Scientist: The target is an archaeal Mut7-C RNAse domain-containing protein: MSGGEKVLLVDAMLGKLTRFLRILGYNTLYVRDESDNEILDKLAKTPDAILITGDKDLFITACKRGFNACYIDSNMEIAMQLRKLREMGIIEIKFNAERTRCPICNEKLVLKAIEGSKILWVCRKCNKEYWIGKHWKNINKTLQVAKNE

The starting antibody Fv, with heavy (HC) and light (LC) chains each numbered sequentially, is: VH: EVQLQESGPSLVKPSQTLSLTCSVTGDSFKKLKLSWIRKFPGNKLEYMGYIHPEDDTAYHPSLKSRISITRDTSKNQYYLQLNSVTTEDTATYYCARDQMQYWGQGTSVTVSS VL: DIVLTQSPATLSVTPGDSVSLSCRASQSVSKYLHWYQQKSHESPRLLIKYAPYLISGIPSRFSGSGSGTDFTLSINSVETEDFGMYFCQQSYNFPPTFGGGTKLEIK

Predicted starting complex, target first:
Amino acid sequence: MSGGEKVLLVDAMLGKLTRFLRILGYNTLYVRDESDNEILDKLAKTPDAILITGDKDLFITACKRGFNACYIDSNMEIAMQLRKLREMGIIEIKFNAERTRCPICNEKLVLKAIEGSKILWVCRKCNKEYWIGKHWKNINKTLQVAKNE
Amino acid sequence: EVQLQESGPSLVKPSQTLSLTCSVTGDSFKKLKLSWIRKFPGNKLEYMGYIHPEDDTAYHPSLKSRISITRDTSKNQYYLQLNSVTTEDTATYYCARDQMQYWGQGTSVTVSS
Amino acid sequence: DIVLTQSPATLSVTPGDSVSLSCRASQSVSKYLHWYQQKSHESPRLLIKYAPYLISGIPSRFSGSGSGTDFTLSINSVETEDFGMYFCQQSYNFPPTFGGGTKLEIK
């Protein structure tokens, strides 16, 4: 059974975190240029949403209004931000090639094989391609640091 | 699927401390906010307060001087303490989670000499 | 604290009737108004959150409307399992507060 899929709503202060969450396969909405009320309105409309915010006042307001919310200090290193989310039970730090999402547009990536079974992903919305290379190795290094205590 | 169960004494004497436990299983929501609510005789519901995992709490102003909500994450348990109880604290006590979508079965507490 | 006034206190209906339950707030709660059902010896059951949003698994005969101070829970074609207490709750200002309830009972 898959339960209701979590939606992570991440505010503008946490753009790098947004990209990592999408890579980890989480449906992650990144809100920019929206007021606190617009953000809260999105939370009200989204059944399984969790607010992830670097704004302490927004976090407190969201909690008092009954929303699921988590505060992340935007000055923390990304590995520590990910570790906090895992410790709170919001995510697992586990890359899954079949569930990963476009870090830019949040669309679920299409897994392809090219040139003797090399792993390649394509985003159907923005047509960008992704593969196992130096960028991915840096991402994986960060994920391994976040896993370790 | 999350399940919540309240436990504690059913009878407490005036001036004593009421201590209740909320045990949570099915734990996709382990580290999120947990709330305590009570229902008085006559069907009146009162929100008592919440704890968020980083020890951020908020309490009903009328209870703030005598309420404490705490947790033990290793046991996935949450605790309510209410000091200096009176007969007016007689109620059914509930814990609730996830935008108050998941509620425990409730535990009835009578405050009487 | 924000006071929520529910009316009527009791509503007697025959299964198949359509009904509306009122919740009026003492000041604006924007759309931060939620509805619960509670049957005897059971815990409250969340039906609707944030004014119109139906909780997954709740029958579509339930609907919510309103904003600001006046809110309505509607039940289209009441079924026998729908009888019980209904409470509204606001979450705009802390502490959250509940209405006094409407009892929906068989005529």

Colleague: All structures and binding effects here are predictions rather than measurements, and may be mistaken.

Scientist: Does HC D56Y with LC Y53Q raise, lower or preserve binding?

Colleague: It lowers predicted binding, so the starting design remains the current lead. HC 56 goes from grazing target K56 to hydrogen-bonding with it and resting against F59. In CDR-L2, glutamine trades the tyrosine's packing on target helix residues A44 and K45 for a hydrogen bond to the A44 backbone. LC Y50 also loses its bond to target R65, so the losses may outweigh the gains.

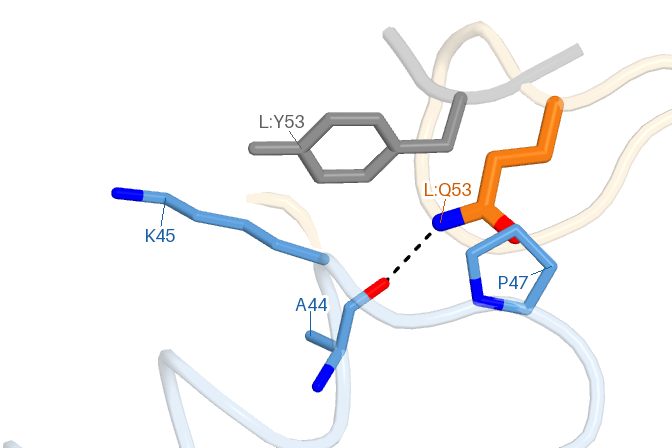
LC Y53Q beside target A44, K45 and P47, with the old side chain gray, the new one orange and target residues blue. Dashes in these pictures mark polar contacts in a single prediction; the text counts only contacts that most of the models share.

Scientist: In the model, does HC A58K with LC Y53I tighten or loosen the complex?

Colleague: It loosens the modelled complex greatly. Beforehand, HC A58 brushes target K64 and LC Y53 lies against target A44 and K45. This mutant cannot be placed reliably, so contacts cannot explain the drop.

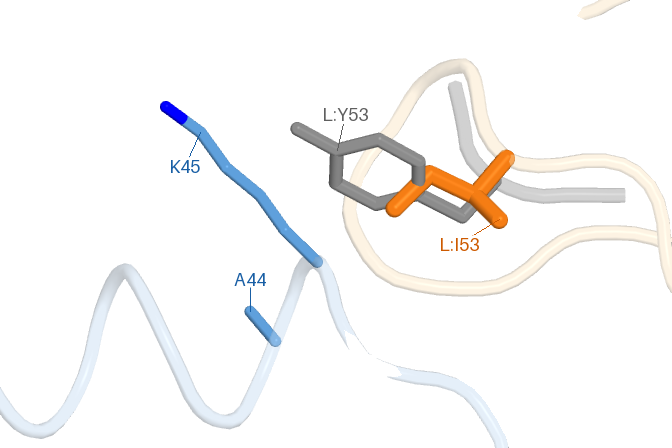
LC Y53I laid onto the earlier design's pose, near target A44 and K45.

Scientist: True or false: the mutant with HC K31Y and LC Y53F binds about as well as the current lead?

Colleague: False; it is predicted to bind better and becomes the current lead. In CDR-H1, the lysine lies against target E87 and M88, whereas tyrosine covers I50, N68, M88 and I90 and forms a backbone-to-backbone hydrogen bond with M88. A ring plausibly suits that largely hydrophobic patch. LC F53 keeps target K45 and exchanges A44 for P47, while LC K49 gains a salt bridge to target D48. Either edit could be responsible.

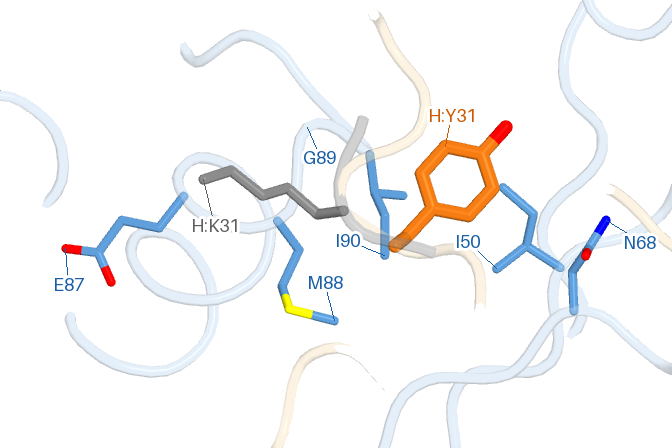
HC K31Y among target I50, N68, E87, M88, G89 and I90.

Scientist: Is HC Y50G with LC F94Y an upgrade?

Colleague: No, a predicted downgrade. Glycine removes the CDR-H2 ring that rests on target C63 and K64, and nearby HC H52 loses its hold on target F59, C63 and A69. LC Y94 only skims target K64, where phenylalanine packs. The HC ring may help seat its whole loop.

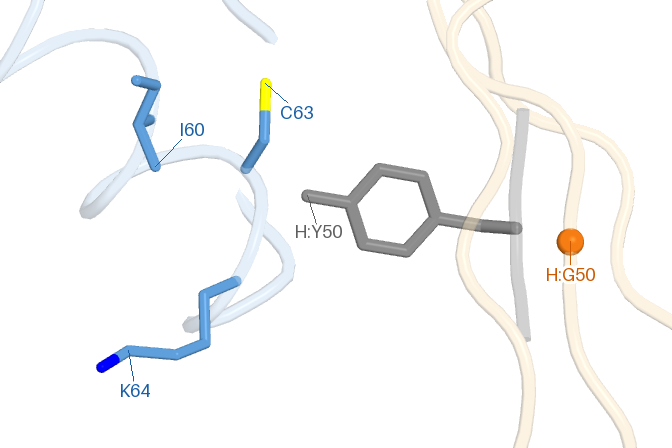
HC Y50G near target I60, C63 and K64.

Scientist: If the current lead acquires HC F29E and LC F53Q, which way does binding move?

Colleague: Downward, by prediction. HC 29, previously without a stable contact, gains a salt bridge to target K6. But LC Q53 leaves target K45 and P47 for the A44 backbone, and LC K49 loses its bridge to target D48. Both glutamine mutants suggest that LC 53 prefers a ring.

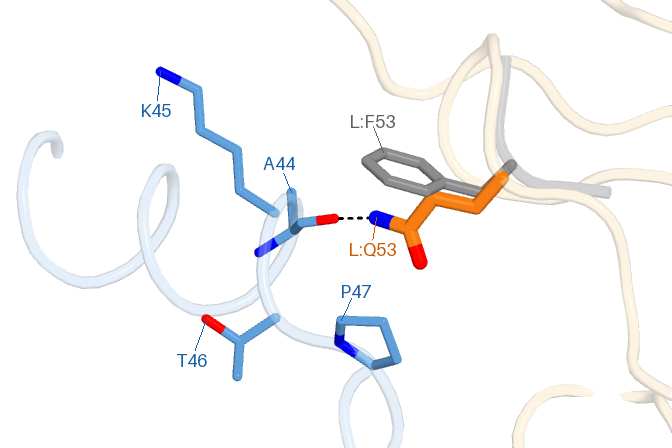
LC F53Q beside target A44, K45, T46 and P47.

Scientist: Does LC Y32P with LC S91T raise, lower or preserve binding?

Colleague: It lowers computed binding. The CDR-L1 tyrosine hydrogen-bonds to target R65 and lies against R65 and F67, while proline makes no lasting contact. Threonine keeps serine's packing and hydrogen bond at target R65, making proline the likelier cause.

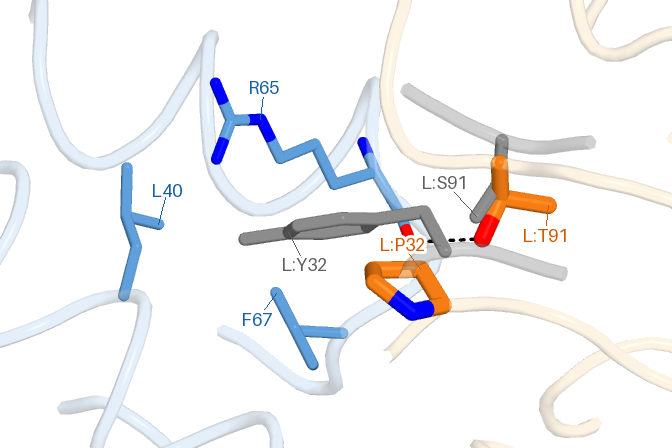
LC S91T and Y32P around target L40, R65 and F67.

Scientist: Does HC Y31M with HC P53N tighten or loosen the modelled complex?

Colleague: It loosens it in the model. Methionine merely grazes target M88, giving up the tyrosine's broad coverage, while HC 53 touches that same residue before and after. A flexible hydrophobic chain seems a poor substitute for the ring.

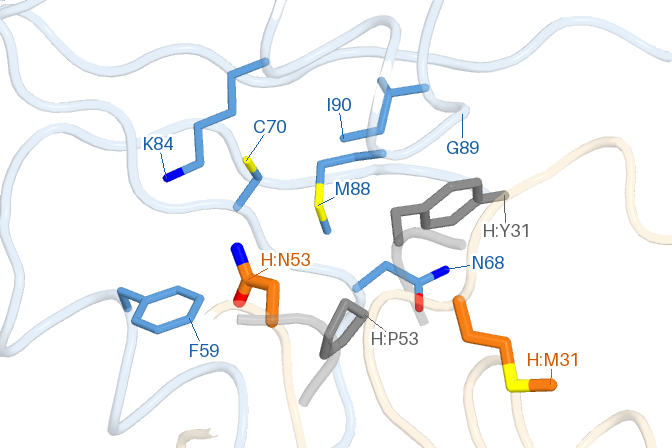
HC Y31M and P53N near target F59, N68, M88 and I90.

Scientist: True or false: HC Q99E with LC S91T leaves binding about the same?

Colleague: False; predicted binding is far worse. In CDR-H3, glutamine hydrogen-bonds to the target backbone at P47 and G66, whereas glutamate only leans on G66 and F67. Glutamate lacks the amide hydrogens that backbone carbonyls accept, which may explain the loss. LC T91 again keeps serine's contacts.

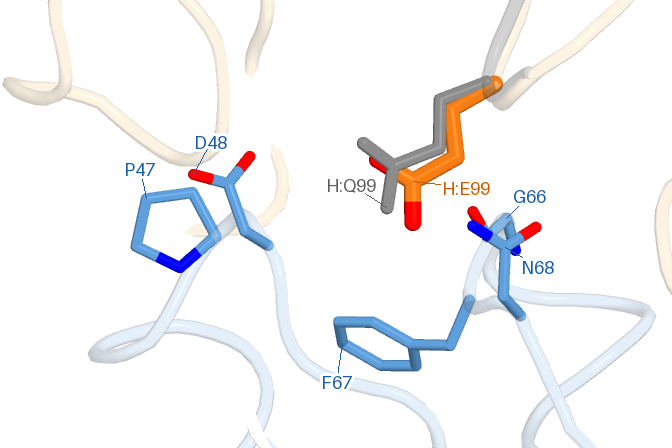
HC Q99E beside target P47, D48, G66, F67 and N68.

Scientist: Is HC Y31L with LC S91R an upgrade?

Colleague: No, a large predicted downgrade. Of the tyrosine's target patch, leucine retains only I90. In CDR-L3, arginine touches target R65 and G66 but loses serine's hydrogen bond to the R65 backbone. Placing two positive charges together may add to the cost.

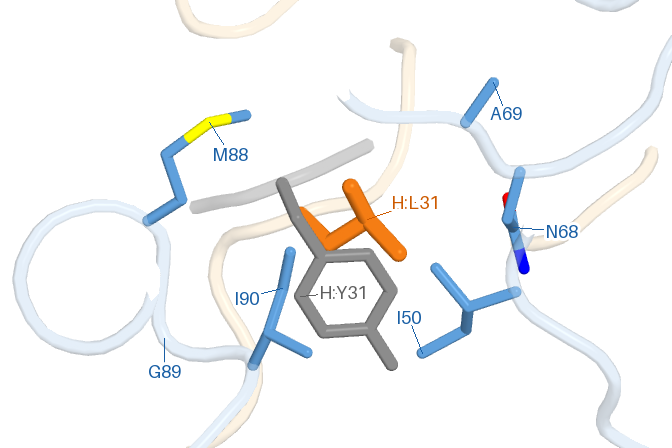
HC Y31L among target I50, N68, M88 and I90.

Scientist: Suppose the current lead takes HC L32T and HC E54D. Where does binding go?

Colleague: It is expected to fall. Leucine's packing on target N68 fades to a light touch with threonine. HC E54 forms a salt bridge with target K84 and bonds to the Y71 backbone, while aspartate just brushes F59 and M88. The charge is unchanged, so reach probably matters.

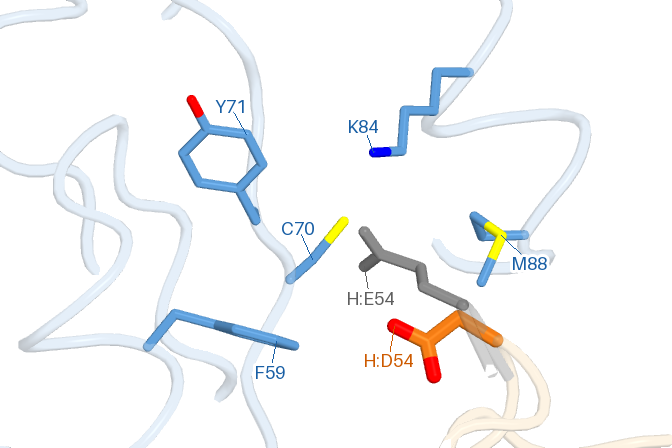
HC E54D near target F59, Y71, K84 and M88.

Scientist: Does HC K33P with HC A58D raise, lower or preserve binding?

Colleague: It sharply lowers predicted binding, although HC 58 turns a glancing contact with target K64 into a salt bridge. Proline loses the lysine's hydrogen bond to the target C63 backbone, and HC H52 loses its bond to target A69. Proline's rigidity may also distort CDR-H1.

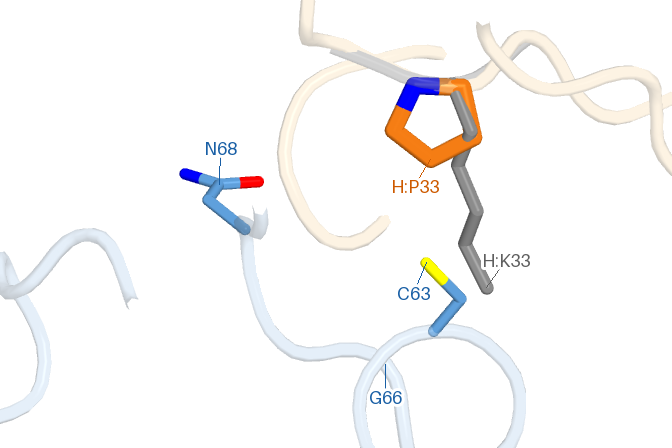
HC K33P beside target C63, G66 and N68.

Scientist: In the model, does HC D56E with HC D98G tighten or loosen the complex?

Colleague: It tightens the modelled complex, and both edits join the current lead. In CDR-H2, aspartate's salt bridge with target K56 gives way to glutamate packing against the helix at F59 and I60, perhaps through its extra methylene. HC D98 scarcely touches target N68, and glycine has no stable contact. Removing a little-used charge could help, but the two effects cannot be separated.

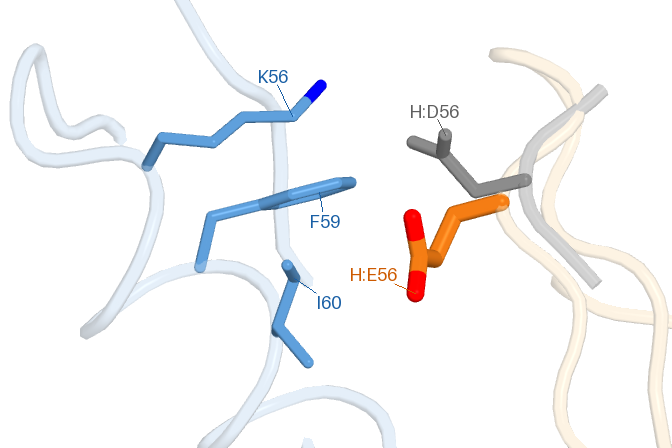
HC D56E near target K56, F59 and I60.

Scientist: True or false: the mutant with HC F29L and LC Y32K roughly matches the current lead?

Colleague: False; it is predicted to bind far worse. HC F29 only skims target M88, whereas LC Y32 engages target R65 and F67. Lysine might repel that arginine, but without a dependable pose the new contacts are unknown.

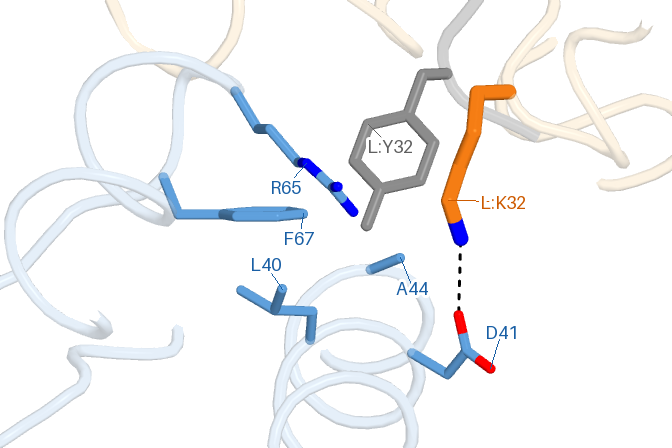
LC Y32K near target L40, D41, A44, R65 and F67.

Scientist: Is LC F53L with LC S91W an upgrade?

Colleague: No, a computed downgrade. Leucine gives up target K45 and P47 and hardly reaches A44, while LC K49 loses its bridge to target D48. Tryptophan lies against target R65 and G66, bonding to the backbone of K64 instead of R65. Either the missing ring at LC 53 or the bulk at LC 91 could be responsible.

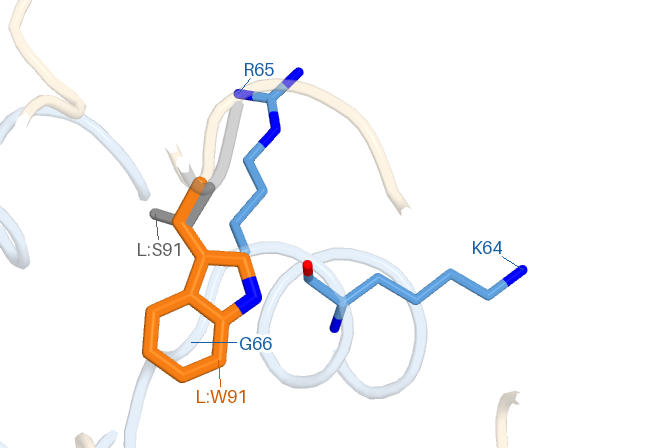
LC S91W beside target K64, R65 and G66.

Scientist: Which design is best overall?

Colleague: The one carrying HC K31Y, D56E and D98G with LC Y53F, predicted to bind far better than the start: VH: EVQLQESGPSLVKPSQTLSLTCSVTGDSFKYLKLSWIRKFPGNKLEYMGYIHPEDETAYHPSLKSRISITRDTSKNQYYLQLNSVTTEDTATYYCARGQMQYWGQGTSVTVSS VL: DIVLTQSPATLSVTPGDSVSLSCRASQSVSKYLHWYQQKSHESPRLLIKYAPFLISGIPSRFSGSGSGTDFTLSINSVETEDFGMYFCQQSYNFPPTFGGGTKLEIK

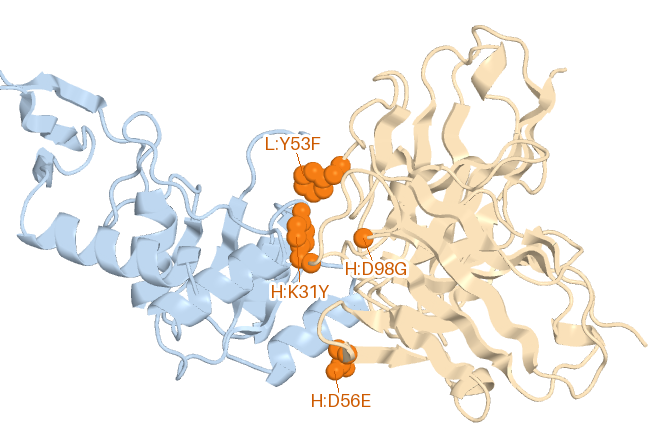
The final complex, with the target pale blue, the binder pale orange and side chains that differ from the start as orange spheres.

Scientist: What does this target want from a binder?

Colleague: The predictions favor aromatic rings: HC Y31 on the target's I50, M88 and I90 patch, HC Y50 on target C63 and K64, LC Y32 on target R65 and F67, and LC F53 on target K45 and P47. They also favor hydrogen bonds to the target backbone from HC K33, H52 and Q99 and a small LC S91, plus glutamate's reach at HC 54 and 56. HC 98 appears to need no side chain.

Since the edits come in pairs, each preference is an inference. Still, the predictions argue against removing those rings, putting proline at HC 33 or LC 32, making HC 99 acidic, crowding LC 91, or trading established contacts for a new salt bridge.